Nanobody variants against a Trp-rich protein from Fluviicoccus keumensis

A tryptophan lay among the strands of the binding site on this target, a TIGR02450 family Trp-rich protein from Fluviicoccus keumensis, in the company of two phenylalanines and several arginines. The binder was a 126-residue nanobody (VHH). All structures here were modeled, and every effect on binding is a prediction drawn from them, not a measurement.

Target sequence: MKPILNGPVMPSPVRLNPRKLHLSKWTAVQPQRKELHFLVTRVLLPDDPAQPITDVEMEAVYSHRRFILPWKALTDTAVWRQGWH

Starting nanobody: QVQLVESGGGLVQAGGSLRLSCAASGRISDFDAVGWFRQAPGKEREIVGAIRITPGSTYYADSVRGRVTISRDYAQNTVYLQMNSLKPEDTAVYYCAADLDPRYGIHISPEAYDYWGQGTQVTVSS

Co-folded model of the target and the binder:
Amino acid sequence: MKPILNGPVMPSPVRLNPRKLHLSKWTAVQPQRKELHFLVTRVLLPDDPAQPITDVEMEAVYSHRRFILPWKALTDTAVWRQGWH
Amino acid sequence: QVQLVESGGGLVQAGGSLRLSCAASGRISDFDAVGWFRQAPGKEREIVGAIRITPGSTYYADSVRGRVTISRDYAQNTVYLQMNSLKPEDTAVYYCAADLDPRYGIHISPEAYDYWGQGTQVTVSS
């Protein structure tokens, strides 16, 4: 068991690697219109590879509704939980 | 009731340009997004691109990216689709549509759009 240094460990913020989001599974914390589970179907790569990735395409599993979302929105735990729960 | 009317279609040579207009009967600030879709004969309606009215962020399909620009004019309640470097494959009926649902992001499925125009024909000759 490692000792605790510098007092209690603060929870880390949610961190995502957008290059690893393809086929990741997500759950809406407050589902609407029976849309509980979502899938990242595509990571939108910029034309210039030096530019950061900003967006993903997502699909609601129930309705097949697709939309373009800034991937950083997935870090908002009031809206999204990673995995299908 | 919201009405959308497209205009600006026509016949153009490959490599040419057209600007389509989508005039709304009400204020476009009441929409979440306006999308441009197209449908060629025998094909399903597909997104060309869309703009979230506030803050003005845009999405463009891969088949047109780099060749189209969507903009809005609050004063005229109009959304524009500027198309450049047109190809014969761009020949289709073009529709604008309004999406009032703010959930999550820019919807790319036609089923998410609440109001539709009647369409304007774009024909690109080789």
């Amino acid at each position: 068991m490692k000792p605790i240094l510098n007092g209690p460990v603060m929870p880390s913020p949610v961190r995502l690697n957008p290059r690893k989001l393809h086929l990741s599974k997500w759950t809406a914390v407050q589902p609407q219109r029976k849309e509980l589970h979502f899938l990242v179907t595509r990571v939108l790569l910029p034309d210039d590879p030096a530019q950061p990735i900003t967006d993903v395409e997502m699909e609601a599993v129930y309705s097949h509704r697709r939309f373009i979302l800034p991937w950083k929105a997935l870090t908002d735990t009031a809206v999204w939980r990673q995995g299908w729960h | 009731q919201v009405q959308l009317v497209e205009s600006g279609g026509g016949l153009v040579q490959a490599g040419g340009s057209l600007r389509l207009s989508c005039a709304a009967s009400g204020r476009i600030s009441d929409f979440d997004a306006v999308g441009w879709f197209r449908q060629a004969p025998g094909k399903e309606r597909e997104i060309v691109g869309a703009i979230r009215i506030t803050p003005g962020s845009t999405y463009y399909a891969d088949s047109v990216r780099g060749r189209v620009t969507i903009s809005r004019d609050y004063a005229q309640n109009t959304v524009y689709l500027q198309m450049n470097s047109l190809k014969p494959e761009d020949t289709a009926v073009y529709y604008c549509a309004a999406d009032l649902d703010p959930r999550y992001g820019i919807h790319i499925s036609p089923e998410a759009y609440d109001y539709w125009g009647q369409g304007t024909q774009v024909t690109v000759s080789s």

Numbering is sequential along each chain and follows no antibody scheme. The starting nanobody laid CDR3 along the target strand that includes R65 to I68. CDR2 contributed Y59, and framework residues D62 and R65 formed salt bridges with target R42 and D47, respectively. Below, R65 means the target's residue unless stated otherwise. Each variant was made from the current lead, initially the starting nanobody, and every changed position belongs to the binder.

The first variant was I106F in CDR3, where the isoleucine made a backbone-to-backbone hydrogen bond with target I68. The predicted interface was far worse than that of the current lead. No reliable pose emerged. Phenylalanine has the same backbone groups, so the contacts did not explain the loss, but the β-branched isoleucine may have helped shape the loop for strand pairing.

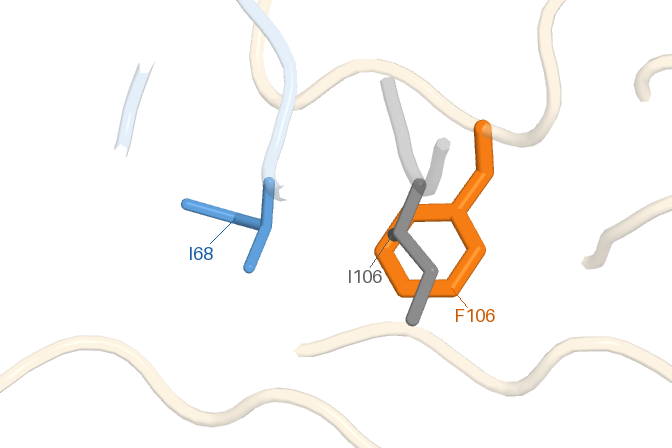
I106F beside target I68, with the old side chain in gray, the new one in orange and the target in blue. In every panel, a dashed line is a polar contact in that particular model; the text counts only contacts that most of the models share.

Y59D/D101E/Y104R/I106A changed that position and three others. Y59 had hydrogen-bonded to target R42 and rested on L44 and I68, D101 had formed a salt bridge with target R33, and Y104 had packed against target F38, F67, V79 and W80. Set against the current lead, this variant was predicted to bind far more weakly. Its placement was uncertain. Trading two aromatic rings for charges probably sacrificed nonpolar packing, though no single change could be blamed.

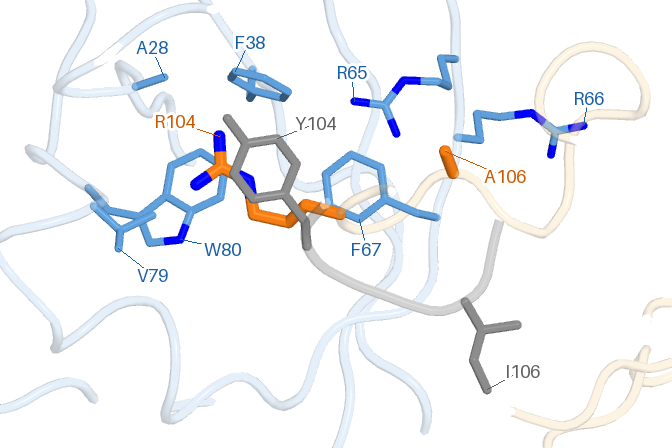
Y104R and I106A near target F38, F67, V79 and W80.

Y59D was then tried alone, replacing the CDR2 tyrosine that touched target R42, L44 and I68. Predicted binding trailed that of the current lead by a wide margin, and the model found no dependable pose. Aspartate might seem a natural partner for R42, but it is short and charged, and probably could not replace a ring lying over leucine and isoleucine.

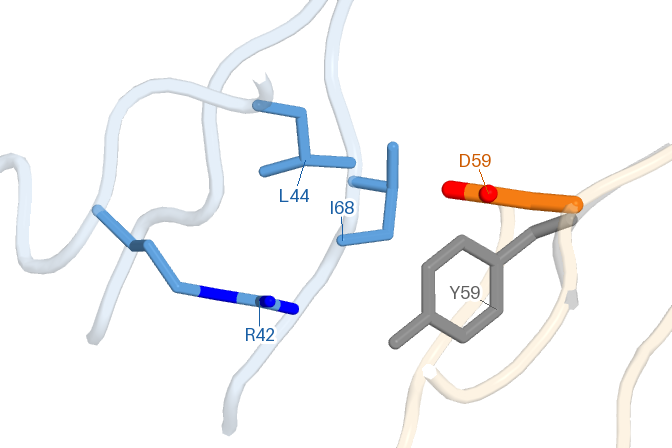
Y59D with target R42, L44 and I68.

D101N/S109D altered two CDR3 residues: D101 had paired with target R33, and S109 had hydrogen-bonded to the backbone of target R66. The variant was a stronger predicted binder and became the current lead. D109 kept the backbone bond, packed on R66 and added a salt bridge to it, while N101 only grazed R33. Elsewhere, the binder's R65 settled against target D47, and binder R103 left target Q32. The new contacts with R66 may have outweighed the lost salt bridge, but the two changes were not separated.

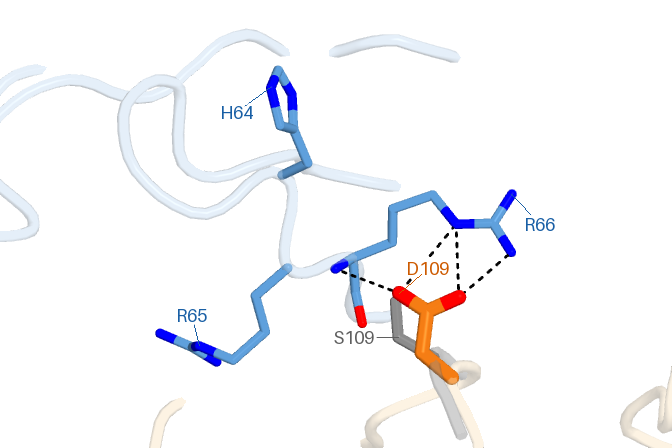
S109D with target H64, R65 and R66.

A112G removed a methyl group from a CDR3 residue that had no steady contact with the target. The predicted interface was about as good as that of the current lead, which was retained. Glycine made no lasting contact either, and the binder's R65 lost its packing on target D47 at no apparent cost.

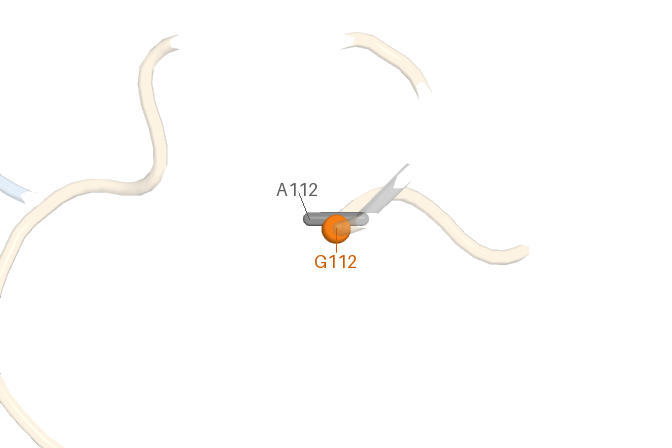
A112G, with no target residue near enough to draw.

P102T replaced a CDR3 proline that also lacked any steady target contact. Compared with the current lead, the variant was predicted to bind more tightly, and it took over, carrying D101N/P102T/S109D. Threonine made no regular contact, and the packing of the binder's R65 on target D47 was lost here too. The contacts did not explain the gain; removing the proline's backbone constraint may have let the loop settle better.

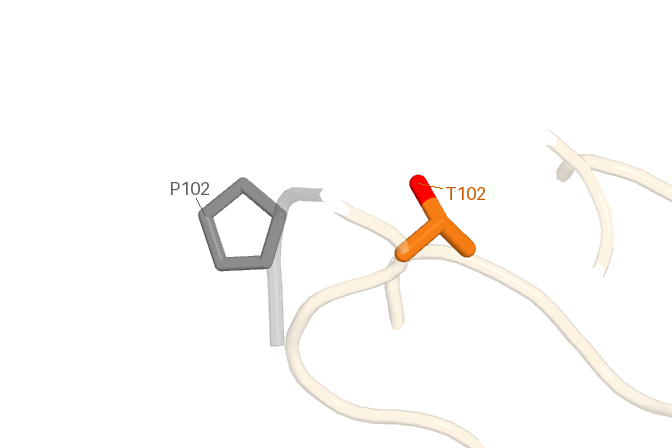
P102T, with no target residue close enough to show.

Y104G/I106V/I108S/D109S reached across CDR3. Y104 had occupied the aromatic patch around target W80, I106 had paired with target I68, and D109 had engaged target R66. I108 had packed on target E57, R66 and I68 while bonding backbone to backbone with R66. Modeled binding fell far below that of the current lead, with no trustworthy pose. Losing two large nonpolar side chains was a plausible cause, though the four changes could not be judged individually.

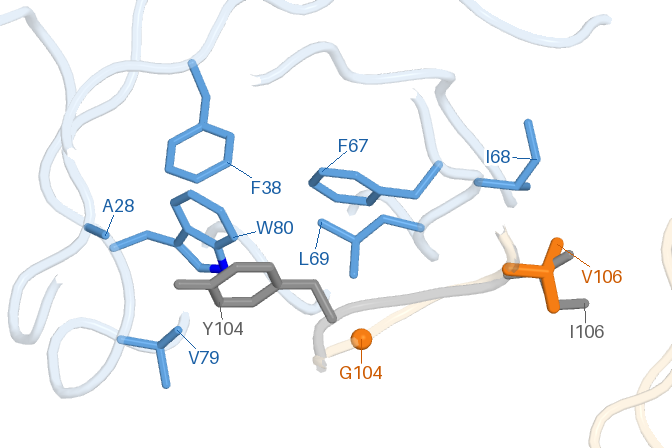
Y104G and I106V near target F38, F67, I68 and W80.

Y104G/G105Y/I108S/D109S repeated three of those changes and put tyrosine at G105, which had only brushed target F67 and I68. This variant was expected to be a much weaker binder than the current lead. It could not be placed with confidence. A ring one position along evidently did not make up for the other changes, and the loop may also have needed the flexibility of glycine there.

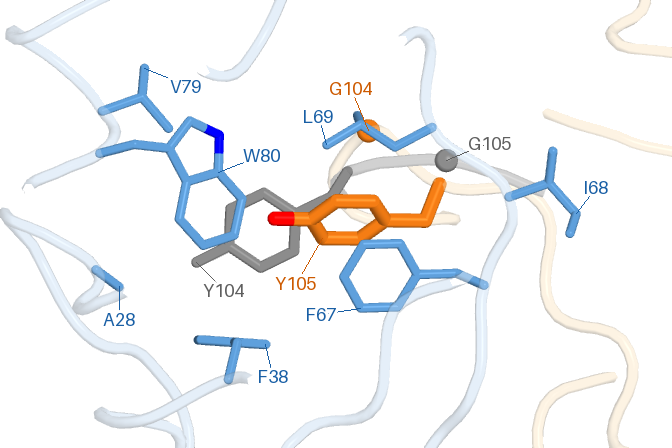
Y104G and G105Y near target F38, F67, I68 and W80.

A112G was tried again, now in the presence of T102, with the alanine still making no steady target contact. The predicted interface was far worse than that of the current lead. Glycine again had no stable partner, and the only new contact was binder I108 on target F67. That did not account for the drop. Given the earlier neutral result, the effect may have depended on the rest of the loop or reflected uncertainty in the modeling.

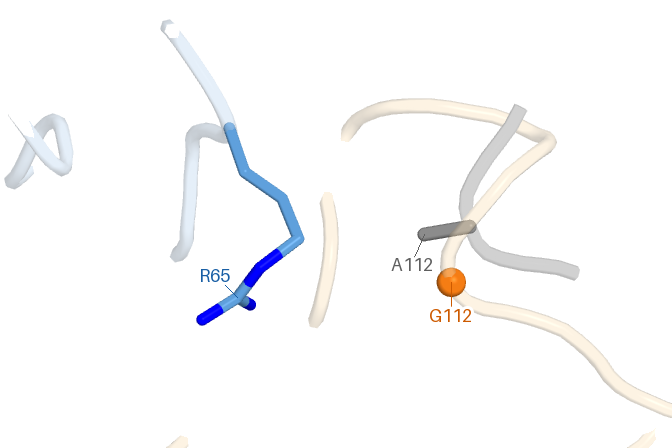
A112G with target R65.

I106W/D109S changed the residue paired with the backbone of target I68 and the aspartate that bridged to target R66. Against the current lead, the variant was predicted to bind far more weakly, and its pose was unreliable. Serine at 109 had been compatible with the starting pose, so suspicion fell on the bulky tryptophan, in line with I106F, although it was not tested alone.

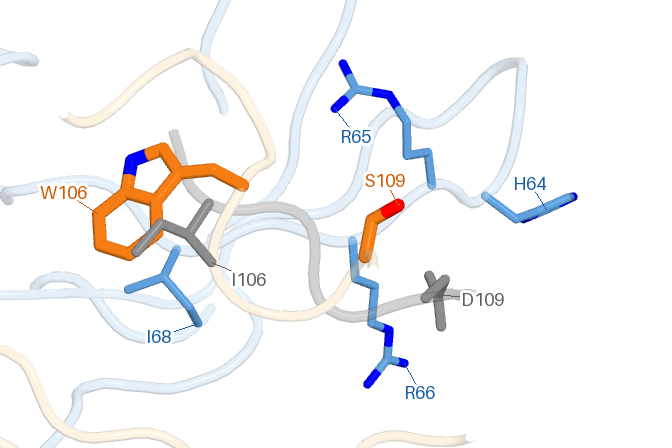
I106W and D109S with target H64, R65, R66 and I68.

Y104S changed only the tyrosine that lay against target F38, F67, V79 and W80. Predicted binding lagged far behind that of the current lead. No convincing pose was found. Serine retains a hydroxyl but lacks both the reach and the ring, which suggested that covering this nonpolar patch was central to the interface.

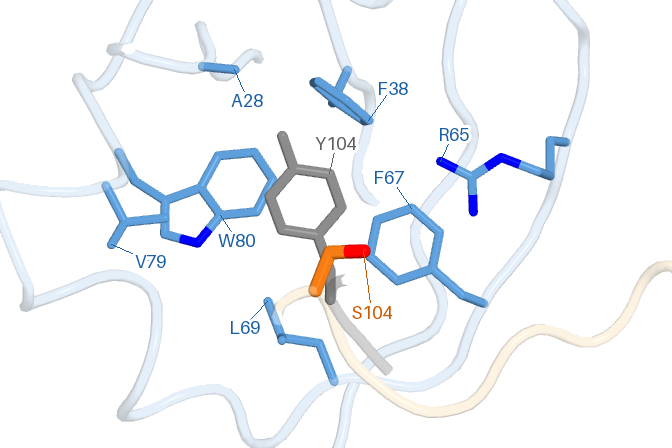
Y104S among target A28, F38, F67, V79 and W80.

I106L/I108R replaced both isoleucines that paired with the target strand, at I68 and R66 respectively; I108 had also packed on those two residues and target E57. The variant was a far weaker predicted binder than the current lead and had no settled pose. Arginine could in principle pair with E57, but it would also bring positive charge close to target R42 and R66. That repulsion, or the loss of β-branching at both positions, may have been responsible.

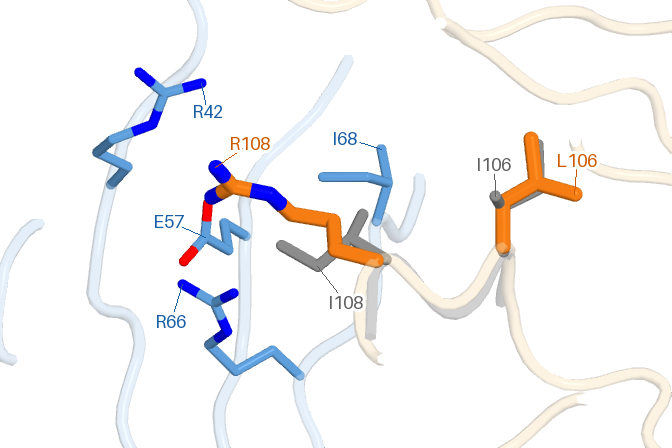
I106L and I108R with target R42, E57, R66 and I68.

H107S replaced the histidine between those isoleucines, which by then only skimmed target R65, R66 and F67. The predicted interface was about equal to that of the current lead, and the change was not kept. S107 hydrogen-bonded to target R65, as did the backbones of binder T102 and R103. The ring seemed dispensable, but the added bonds brought no clear benefit, perhaps because they only replaced bonds to water.

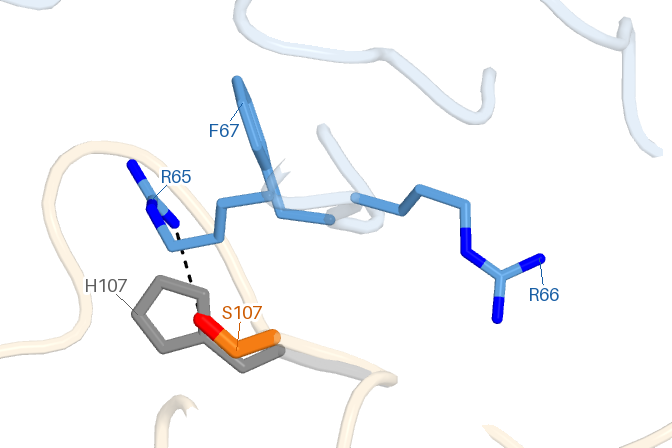
H107S with target R65, R66 and F67.

Y104L put an aliphatic side chain in place of the tyrosine that packed on target F38, F67, V79 and W80. Relative to the current lead, the variant was predicted to bind much more weakly. Leucine still reached F67 and W80 but missed F38 and V79. Hydrophobicity alone was apparently insufficient, and the patch seemed to need the length and flat face of the tyrosine.

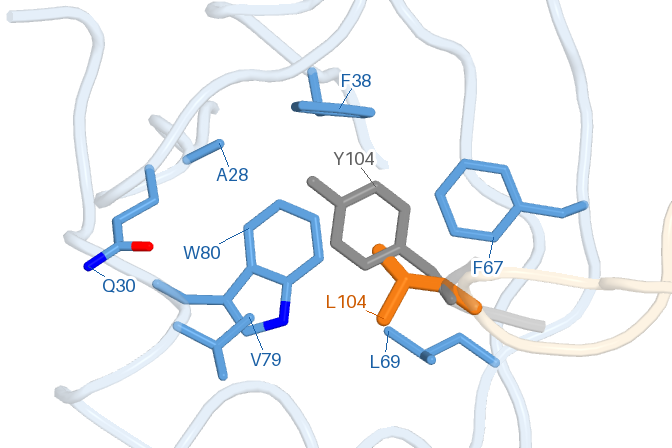
Y104L among target F38, F67, V79 and W80.

L100R/H107S/D109T/A112G combined four CDR3 changes. L100 and A112 had no steady target contacts, H107 lightly touched target R65 to F67, and D109 held target R66 through a backbone hydrogen bond, packing and a salt bridge. Predicted binding surpassed that of the current lead, and this variant replaced it. S107 bonded to and packed on target R65, and T109 kept the contacts with R66 except the salt bridge. R100 found no steady partner, and G112 just grazed R65. Binder N101 now hydrogen-bonded to and packed on target R33, and binder Y104 reached target A28. The loop may have seated better as a whole, with no one change demonstrably responsible.

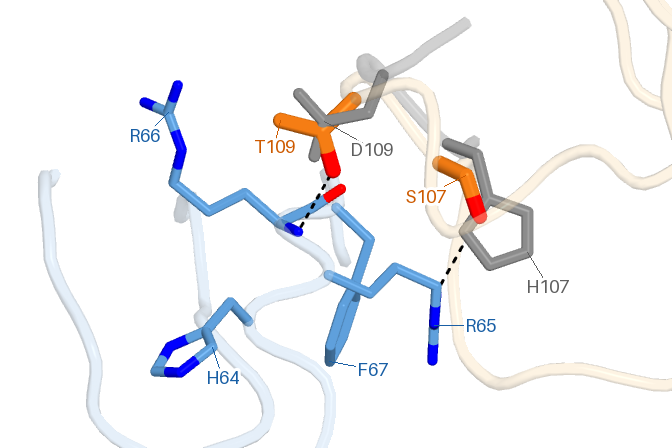
H107S and D109T with target H64, R65, R66 and F67.

N101E replaced the asparagine that bonded to and lay against target R33. In predicted binding, the variant was essentially no different from the current lead, which stayed in place. E101 formed a salt bridge with R33, apparently an even trade for the neutral hydrogen bond and packing.

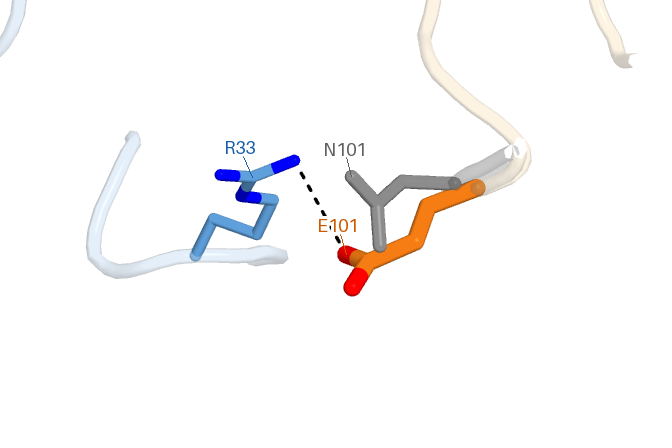
N101E with target R33.

The best design overall carried L100R/D101N/P102T/H107S/D109T/A112G. It had a confidently modeled interface and was predicted to bind far better than the starting nanobody.

Final nanobody: QVQLVESGGGLVQAGGSLRLSCAASGRISDFDAVGWFRQAPGKEREIVGAIRITPGSTYYADSVRGRVTISRDYAQNTVYLQMNSLKPEDTAVYYCAADRNTRYGISITPEGYDYWGQGTQVTVSS

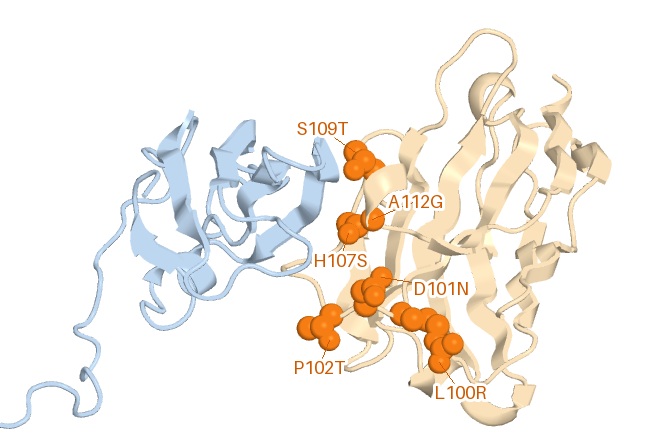
The final complex, with the target in pale blue, the binder in pale orange and the side chains that differ from the start as orange spheres.

The predictions favored keeping the binder's large nonpolar side chains. Y104 covered target A28, F38, F67, V79 and W80, and in the final design it also hydrogen-bonded to the backbone of target Q30. Y59 lay on target I68. I106 and I108 paired with the target backbone at I68 and R66, and isoleucine was the preferred residue at both, although I108 was never changed alone.

Around that core, the models favored polar partners for the target's arginines: asparagine or glutamate at 101 for R33, serine or histidine at 107 for R65, and threonine or aspartate at 109 for R66. Salt bridges were optional at 101 and 109, while binder D62 and D114 supplied them to target R42 and R33. Threonine was preferred to proline at 102, and glycine at 112 gave mixed results. The clearest changes to avoid were a smaller, nonaromatic residue at 104, aspartate at 59 and a bulky ring at 106.